Q: The target is an HMA domain-containing protein from Brevundimonas.

Target sequence: MISLNIPKIRCGGCVASVEKAVLSVDPAARITADVPARRVEVETTATAQSLSDALAAAGYPVQEN

Starting antibody Fv: VH: QVQLVQSGAEVKKPGSSVKVSCKASGGSIISAEISWVRQAPGQGLEWMGWIILIIDKTNYAQKFQGRVIITADESSNTAYMELNSLKSEDTAVYYCAKKDFLSLPSGGSRSKEYKVIWGQGTMVTVSS VL: DIVLTQTPLSLPVSLGDQASISCRSSQSLLESNGITYLHWYLQKPGQSPKLLIYKVSNRASGVPDRFSGSGSGTDFTLKISRVEAEDLGVYFCSQETHKKPPTFGAGTKLELK

Modelled complex:
Amino acid sequence: MISLNIPKIRCGGCVASVEKAVLSVDPAARITADVPARRVEVETTATAQSLSDALAAAGYPVQEN
Amino acid sequence: QVQLVQSGAEVKKPGSSVKVSCKASGGSIISAEISWVRQAPGQGLEWMGWIILIIDKTNYAQKFQGRVIITADESSNTAYMELNSLKSEDTAVYYCAKKDFLSLPSGGSRSKEYKVIWGQGTMVTVSS
Amino acid sequence: DIVLTQTPLSLPVSLGDQASISCRSSQSLLESNGITYLHWYLQKPGQSPKLLIYKVSNRASGVPDRFSGSGSGTDFTLKISRVEAEDLGVYFCSQETHKKPPTFGAGTKLELK
């Protein structure tokens, strides 16, 4: 399980864009989105770096905490 | 309460094609994997392929590559499976199955439940 | 392809019995993320398959606690602590290992003696 802090995730439309970016890296990924917390948990065999790169390219850069 | 309703039973001749529909209600097919699985009489289950509409990607089992076409239409919330060059061994019940990629917390809790919903099945009989 | 071998193929029981069904895979199902994508389904006569257990040991919503799953690597077990009439049907395991075709066991028919 990879936990990603995504400050720009604010609504359902944002979640769909995040979902598309993640699934483009790993079509077998499972995604839990906590919009109030600006956090996404991804169940995947992909690396955190590959997810971060795809999310940044889609306009949803990951913030480290 | 997501439901998948498939088109009715079909009787086909060898060499023809069949196209089975799978309409979702109570949930969208854009954010889901739609898989097609068949079951010959008295036999086990055999995966044929899937479509993931949000990324516009399909994946077919090697056995069916070149004979199967899986599509989906977001506006009708319906997926389709077309099987060409039918043979008698293609006689089976054909199922669609929907798996969601996304969970949203509800009631202040996180949901990580794996969920898969199956259609009622479509009997396809191939006989001369 | 990953082959799933179920034993037994037929399991005659009396109501109230314990039942145990085995699923063995041709290779380890443990993924690099530490997860095993091995699932169990029940198909009742005339019905479509219904998910019982996902990722080895997790019960799907609405599944009674008399159903339990266990195992790791290549060996997996579904147990029913007290068989009820509604439990009769065909049980099968399935796997969804990443980057490989999903496959299914041949099924185990749970039936009355």
């Amino acid at each position: 399980m990879i936990s990603l802090n995504i400050p720009k995730i604010r609504c359902g439309g944002c979640v769909a864009s995040v979902e598309k970016a993640v699934l483009s890296v790993d079509p077998a990924a499972r995604i839990t989105a906590d919009v109030p917390a600006r956090r996404v948990e991804v169940e995947t065999t992909a690396t955190a770096q590959s997810l971060s790169d795809a999310l940044a390219a889609a306009g949803y850069p990951v913030q480290e905490n | 309460q997501v439901q998948l309703v498939q088109s009715g039973a079909e009787v086909k001749k060898p060499g023809s094609s069949v196209k089975v529909s799978c309409k979702a209600s109570g949930g969208s097919i854009i954010s889901a994997e739609i898989s097609w699985v068949r079951q010959a009489p008295g036999q086990g289950l055999e995966w044929m392929g899937w479509i993931i509409l949000i990324i516009d990607k399909t994946n077919y089992a090697q056995k069916f590559q070149g004979r199967v076409i899986i599509t989906a239409d977001e506006s009708s919330n319906t997926a389709y499976m077309e099987l060409n060059s039918l043979k008698s061994e293609d006689t089976a019940v054909y199922y669609c199955a929907k798996k969601d990629f996304l969970s949203l917390p509800s009631g202040g809790s996180r949901s990580k439940e794996y969920k898969v919903i199956w259609g009622q099945g479509t009997m396809v009989t191939v006989s001369s | 392809d990953i082959v799933l071998t179920q034993t037994p193929l037929s399991l005659p029981v009396s109501l109230g019995d314990q039942a145990s069904i085995s699923c063995r895979s041709s290779q380890s199902l443990l993924e690099s993320n530490g997860i095993t994508y091995l699932h169990w389904y029940l198909q009742k006569p005339g019905q479509s398959p219904k998910l019982l257990i996902y990722k080895v040991s997790n019960r799907a919503s609405g599944v009674p606690d008399r159903f339990s799953g266990s195992g790791s690597g290549t060996d997996f077990t579904l147990k029913i602590s007290r068989v009820e009439a509604e439990d009769l049907g065909v049980y099968f395991c399935s796997q969804e290992t990443h980057k490989k075709p999903p496959t299914f066991g041949a099924g185990t028919k749970l039936e009355l003696k």

A: All structures and shifts in binding discussed here come from computation, not experiment.

Q: Numbering runs sequentially along each chain, with H: and L: marking the antibody's heavy and light chains and target residues unprefixed. The first mutant combines I to V at position H:55, P to Y at H:105 and Y to N at H:114. H:I55 rests against K20, L23 and P27, H:P105 against A33 and D34, and H:Y114 grazes R30. What happens?

A: The combination is predicted to be neutral, so the starting design remains the parent sequence. H:V55 keeps K20 and L23 but loses P27, H:N114 has no stable partner, and H:L104 leaves A33. H:Y105 touches D34 and forms a backbone hydrogen bond with A33, which may offset those losses.

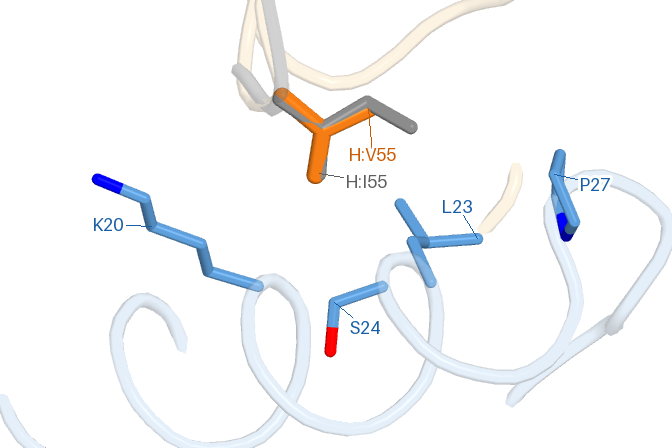
I to V at H:55 beside K20, L23, S24 and P27, with the old side chain gray, the new one orange and target residues blue. In every panel, a dashed line is a polar contact in that particular model; some don't hold up in repeat predictions, and the text doesn't count them.

Q: What about I to E at position H:52, L to N at H:102 and S to L at H:103? H:I52 touches P27, and H:L102 lies against V15, E19 and I31. H:S103 touches T32 and pairs its backbone with I31 and A33.

A: This mutant ranks far lower, with no reliable placement on the target. Making two hydrophobic contact residues polar is a plausible cause, though the three effects cannot be separated.

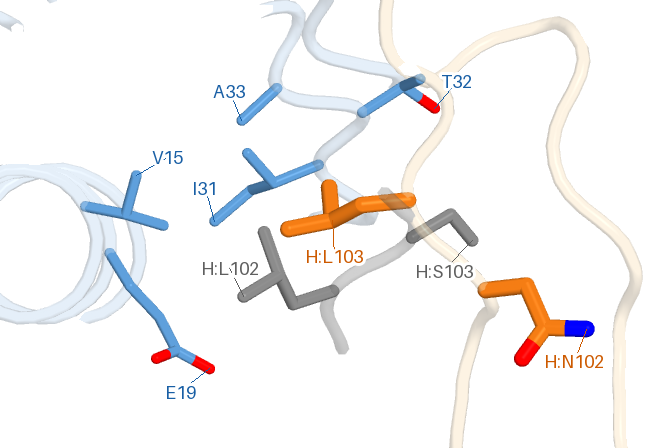
L to N at H:102 and S to L at H:103, overlaid on the parent pose near V15, E19, I31, T32 and A33.

Q: Next come I to N at position H:55, Y to F at H:114 and N to H at L:33. H:I55 covers K20, L23 and P27, and H:Y114 grazes R30. L:N33 touches T44 and T45, hydrogen-bonding to the T44 backbone.

A: Together they are predicted to be strongly deleterious. No dependable complex emerges. Losing the nonpolar side chain at H:55 or the bond to T44 could be responsible.

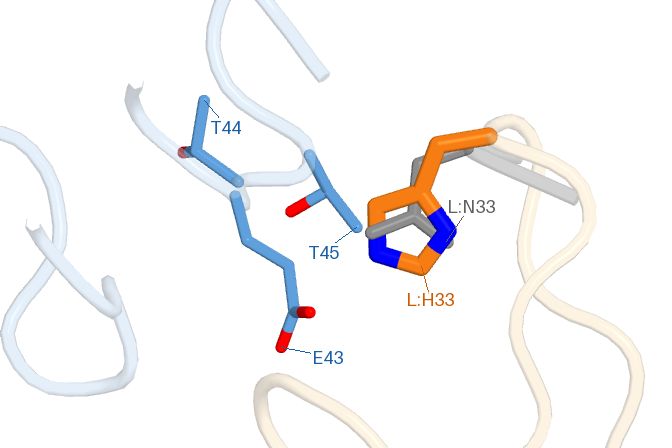
N to H at L:33, overlaid on the parent pose near E43, T44 and T45.

Q: And P to L at position H:105 alone, where proline meets A33 and D34?

A: The ranking hardly moves, and proline stays. Leucine touches T32 and D34 and bonds to A33 backbone to backbone, while H:L104 loses A33 and H:K112 loses its salt bridge to E41. Gains and losses appear to cancel.

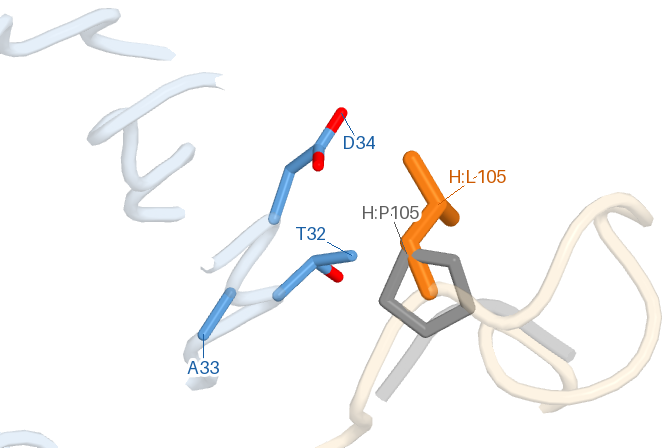
P to L at H:105 beside T32, A33 and D34.

Q: What does D to P at position H:100 do? The aspartate only brushes R30.

A: It ranks far lower, and its binding mode is uncertain. Proline restricts the backbone and lacks an amide hydrogen, so it may distort CDR-H3 just before the stretch that pairs with the target's strand.

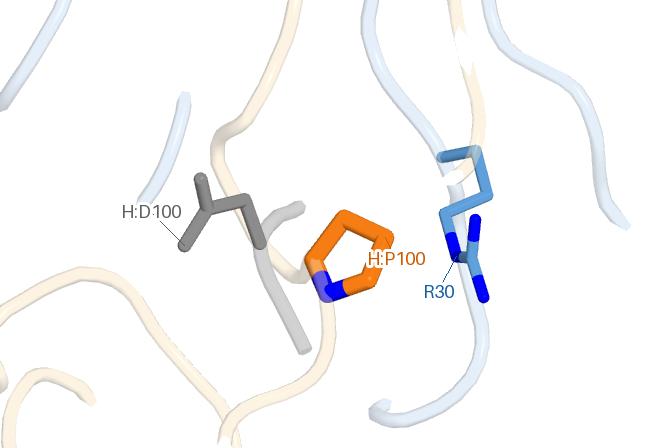
D to P at H:100, overlaid on the parent pose near R30.

Q: How about K to F at position H:112? The lysine touches M1 and forms a salt bridge with E41.

A: This mutation is predicted to be beneficial and enters the parent sequence. Phenylalanine lies against R30 and I31. Covering that strand may outweigh losing both the salt bridge and the hydrogen bond from L:Y37 to E43.

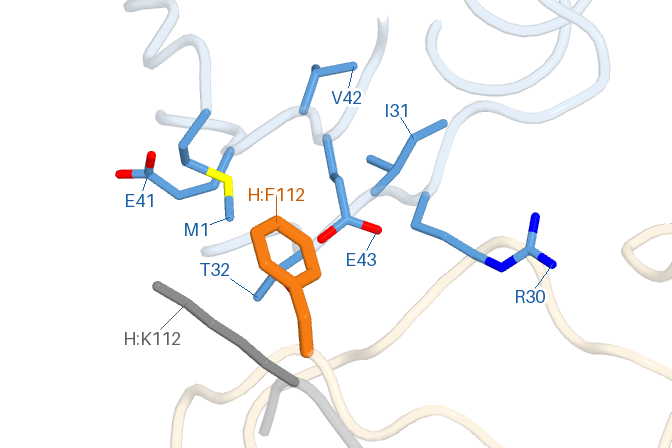
K to F at H:112 among M1, R30, I31, T32, E41 and E43.

Q: And I to W at position H:54, where isoleucine sits against E19 and K20?

A: The mutant falls far below the parent sequence and cannot be placed with confidence. Tryptophan's large, rigid ring probably fits poorly against this helix.

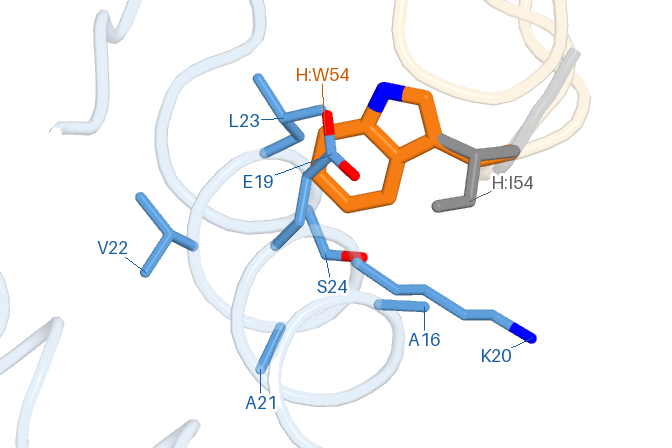
I to W at H:54, overlaid on the parent pose near A16, E19, K20 and L23.

Q: H:I30 has no consistent contact with the target. What follows from I to S at position H:30?

A: The predicted effect is neutral, and the mutation is not kept. Serine finds no partner either, which probably explains the indifference, although neighboring H:S31 loses its hydrogen bond to E19.

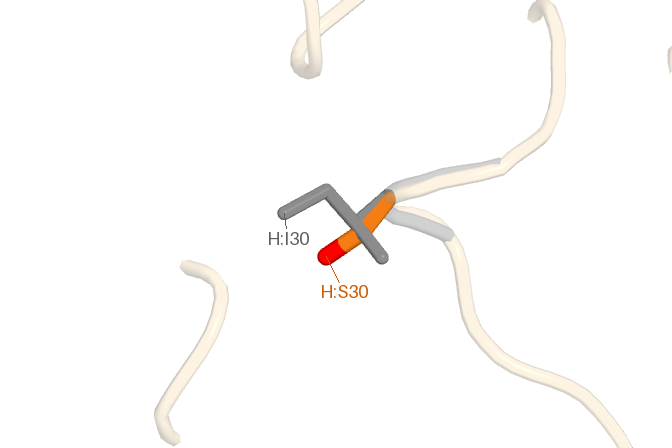
I to S at H:30, with no target residue near enough to draw.

Q: What about S to H at position H:31, where serine hydrogen-bonds to E19?

A: It ranks higher and becomes the parent sequence. Histidine keeps that bond, H:L102 gains contact with E19, L:Y37 regains its bond to E43, and H:R110 no longer sits near the similarly charged R39. The longer side chain may reach E19 while letting the other loops settle better.

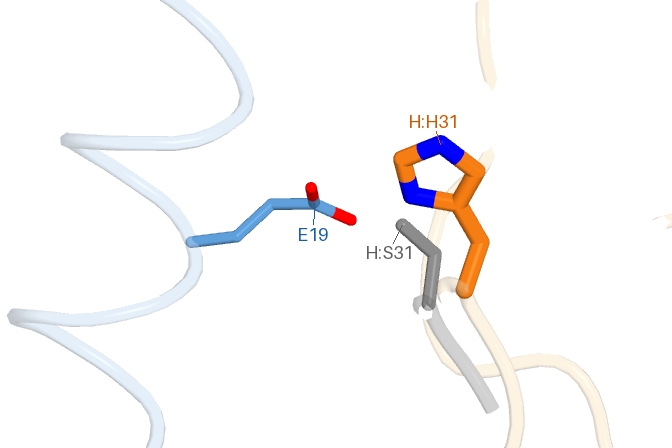
S to H at H:31 beside E19.

Q: In this parent sequence, H:F112 only skims M1 and T32. How does F to R at position H:112 fare?

A: It ranks about level, so phenylalanine remains. Arginine just grazes T32. The earlier gain over lysine therefore seems to require neither an aromatic ring nor removal of the positive charge. A large side chain with a flat end may suffice, but the contacts do not settle this.

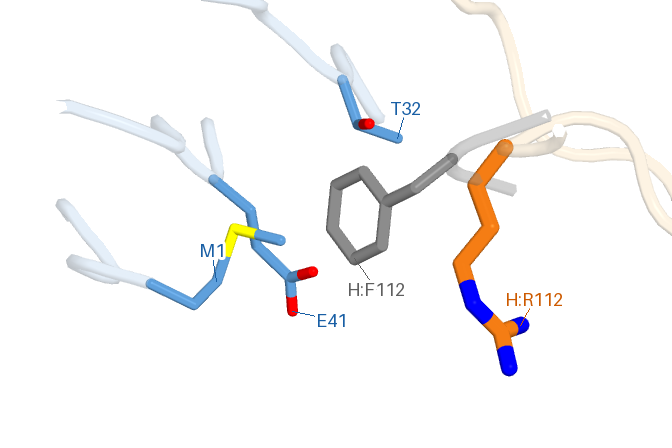
F to R at H:112 near M1, T32 and E41.

Q: Consider K to Y at position H:99, L to I at H:104 and K to Y at L:55. H:K99 brushes R30, H:L104 rests on A33, and L:K55 forms a salt bridge with E43.

A: The set is predicted to be strongly deleterious, and gives no trustworthy structure of the complex. Losing the E43 charge pair or accommodating two bulky rings could explain it, but no mutation is isolated.

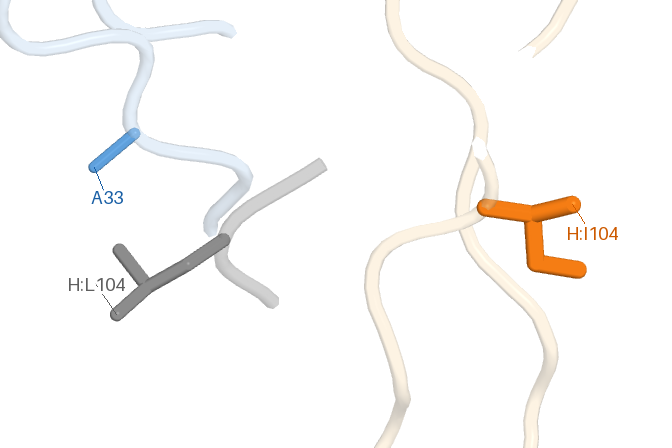
L to I at H:104, overlaid on the parent pose near A33.

Q: What of F to N at position H:101? Phenylalanine contacts E19, L23 and R30, and its backbone pairs with I31.

A: Asparagine ranks higher and is carried forward. It retains the L23 contact and I31 pairing and adds a hydrogen bond to the A29 backbone. A small amide probably suits this spot because it can satisfy exposed backbone groups, even though H:K99 now approaches the positive R30.

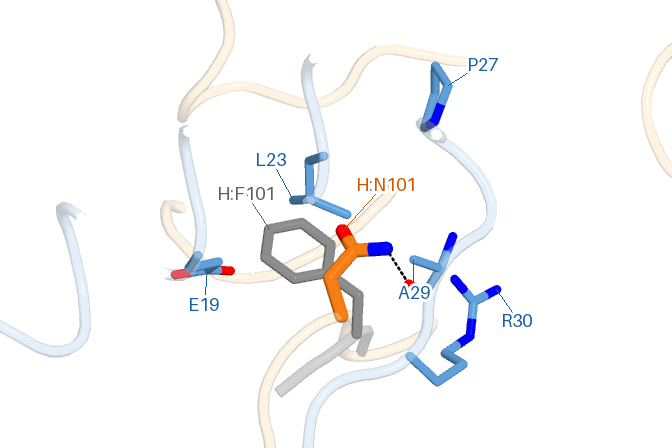
F to N at H:101 among E19, L23, P27, A29 and R30.

Q: And S to Y at position H:103, whose backbone hydrogen-bonds with I31 and A33?

A: That is predicted to be neutral, leaving the parent sequence unchanged. Tyrosine makes the same two bonds, suggesting that the main chain does the work here.

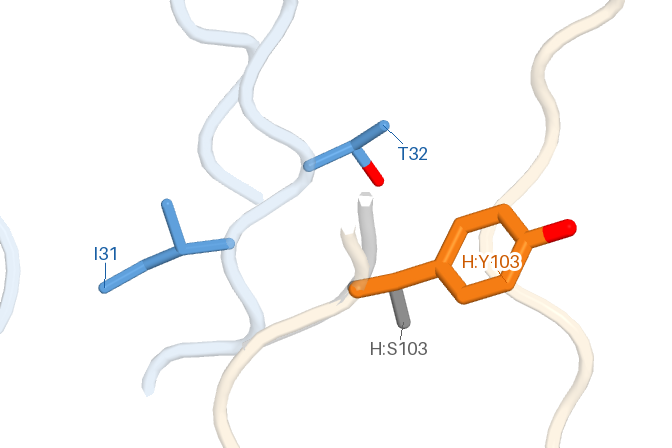
S to Y at H:103 beside I31 and T32.

Q: Another mutant has I to V at position H:52, S to G at H:103 and L to I at H:104. H:I52 touches P27, H:S103 pairs with I31 and A33, and H:L104 rests on A33. How does it compare?

A: It ranks higher, and all three mutations join the parent sequence. H:G103 preserves the pairing, while H:V52 only grazes L23 and P27, and H:I104 only V15 and A33. The backbones of H:D100 and H:F112 gain hydrogen bonds to R30, H:N101 gains one to the P27 backbone, and H:K99 is no longer close to R30. The loops may seat better, though no single mutation can take the credit.

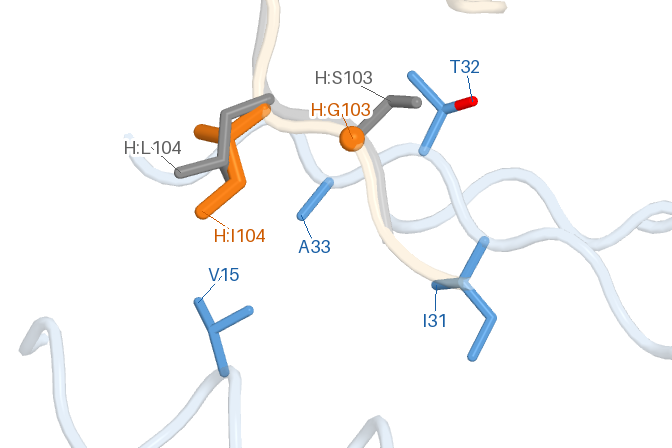
S to G at H:103 and L to I at H:104 near V15, I31, T32 and A33.

Q: What about S to T at position H:109, where serine lightly touches T32?

A: It is predicted to be deleterious. Threonine has no lasting contact, and the H:G103 bond to A33, the H:F112 bond to R30 and the packing of H:R110 against E41 all disappear. Branching next to the backbone may alter the loop's shape.

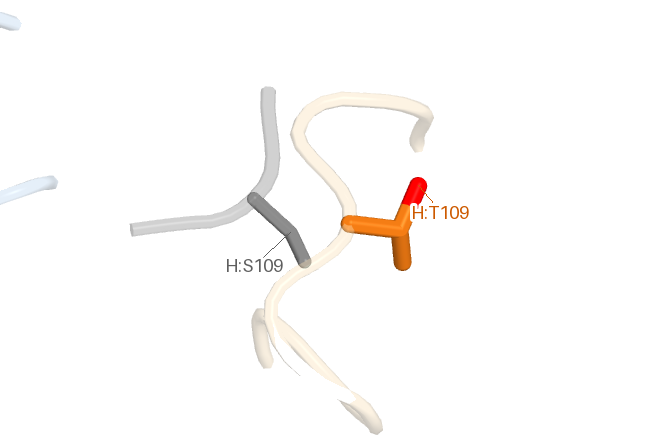
S to T at H:109, with no target residue near enough to draw.

Q: How does I to P at position H:55 compare? Isoleucine there lies across K20, L23 and P27.

A: Proline ranks far lower, and no convincing complex is predicted. Its ring may bend CDR-H2 and is unlikely to cover the end of the helix as isoleucine does.

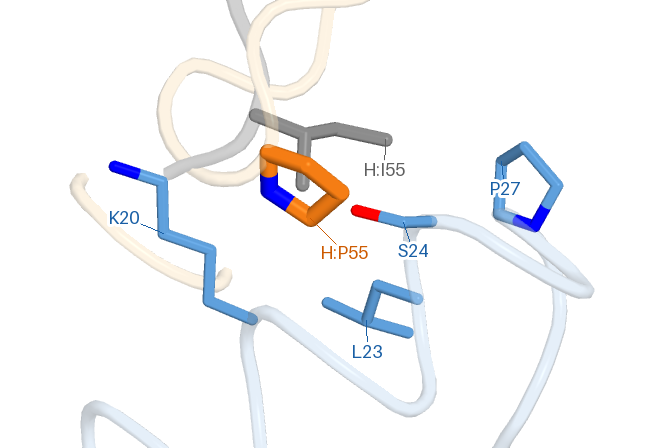
I to P at H:55, overlaid on the parent pose near K20, L23, S24 and P27.

Q: And G to T at position H:108, where glycine just reaches D34?

A: This mutant ranks lower. Threonine finds no regular partner. Although H:F112 gains contacts with M1, E41 and E43, H:N101 loses its bond to P27, H:G103 its bond to A33, and H:R110 its packing against E41. The loop may need glycine's flexibility here.

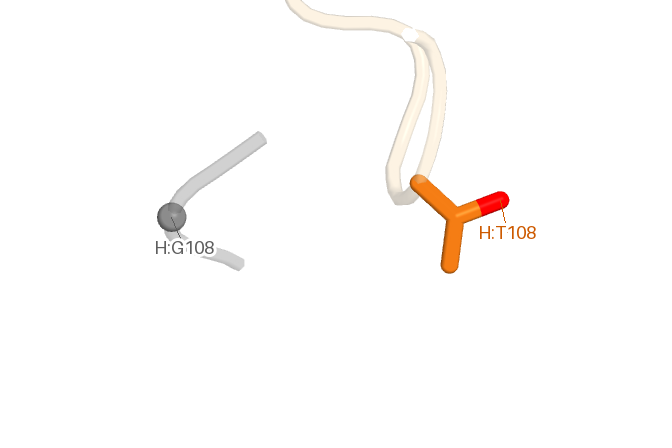
G to T at H:108, with the parent overlaid on the mutant's pose and no target residue near enough to draw.

Q: What does I to H at position H:54 do? In this parent sequence, isoleucine rests against E19.

A: It is predicted to be strongly deleterious. Histidine keeps no stable contact and the antibody shifts on the target, losing the H:D100 bond to R30, the H:G103 bond to A33 and the H:R110 salt bridge with E41. As with tryptophan, a flat ring seems a poor substitute for isoleucine's compact aliphatic shape.

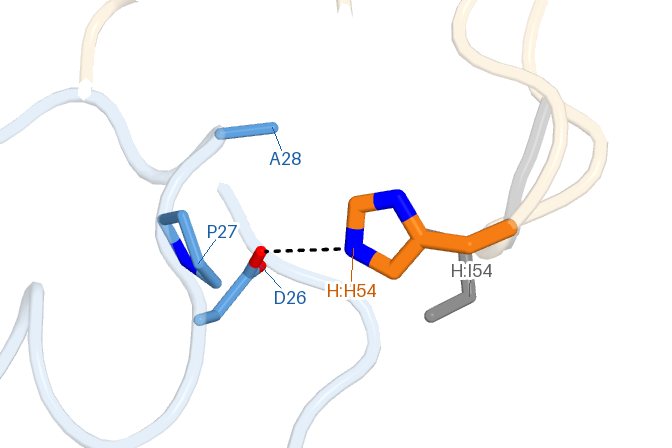
I to H at H:54 near D26, P27 and A28, with the parent overlaid on the mutant's pose.

Q: Which design ranks highest overall?

A: The one carrying H:H31, H:V52, H:N101, H:G103, H:I104 and H:F112, with the light chain unchanged. It ranks far higher than the start, and its interface is predicted with confidence.

Final antibody Fv: VH: QVQLVQSGAEVKKPGSSVKVSCKASGGSIIHAEISWVRQAPGQGLEWMGWIVLIIDKTNYAQKFQGRVIITADESSNTAYMELNSLKSEDTAVYYCAKKDNLGIPSGGSRSFEYKVIWGQGTMVTVSS VL: DIVLTQTPLSLPVSLGDQASISCRSSQSLLESNGITYLHWYLQKPGQSPKLLIYKVSNRASGVPDRFSGSGSGTDFTLKISRVEAEDLGVYFCSQETHKKPPTFGAGTKLELK

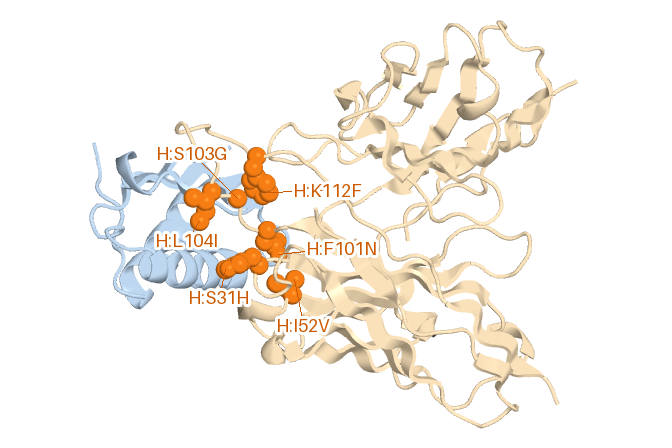
The final complex, with the target pale blue, the antibody pale orange and the side chains that differ from the start as orange spheres.

Q: What does this target want from a binder?

A: The predictions favor a CDR-H3 that pairs its backbone with I31 and A33 and offers further backbone hydrogen bonds to R30. They prefer a small amide at H:101 to bond with the P27 and A29 backbones, and phenylalanine or arginine over lysine at H:112, while H:103 and H:105 tolerate varied side chains.

Along the helix, they favor histidine at H:31 for E19, and the best design keeps aliphatic side chains at H:54, H:55 and H:102. It also retains H:R110 against E41, L:Y37 and L:K55 against E43, and L:N33 against T44, though none of these four is tested alone.

The predictions argue against aromatic rings at H:54, proline at H:55 or H:100, and threonine at H:108 or H:109. Polar replacements at H:52, H:55 and H:102 also look risky, although that evidence comes only from combined mutations.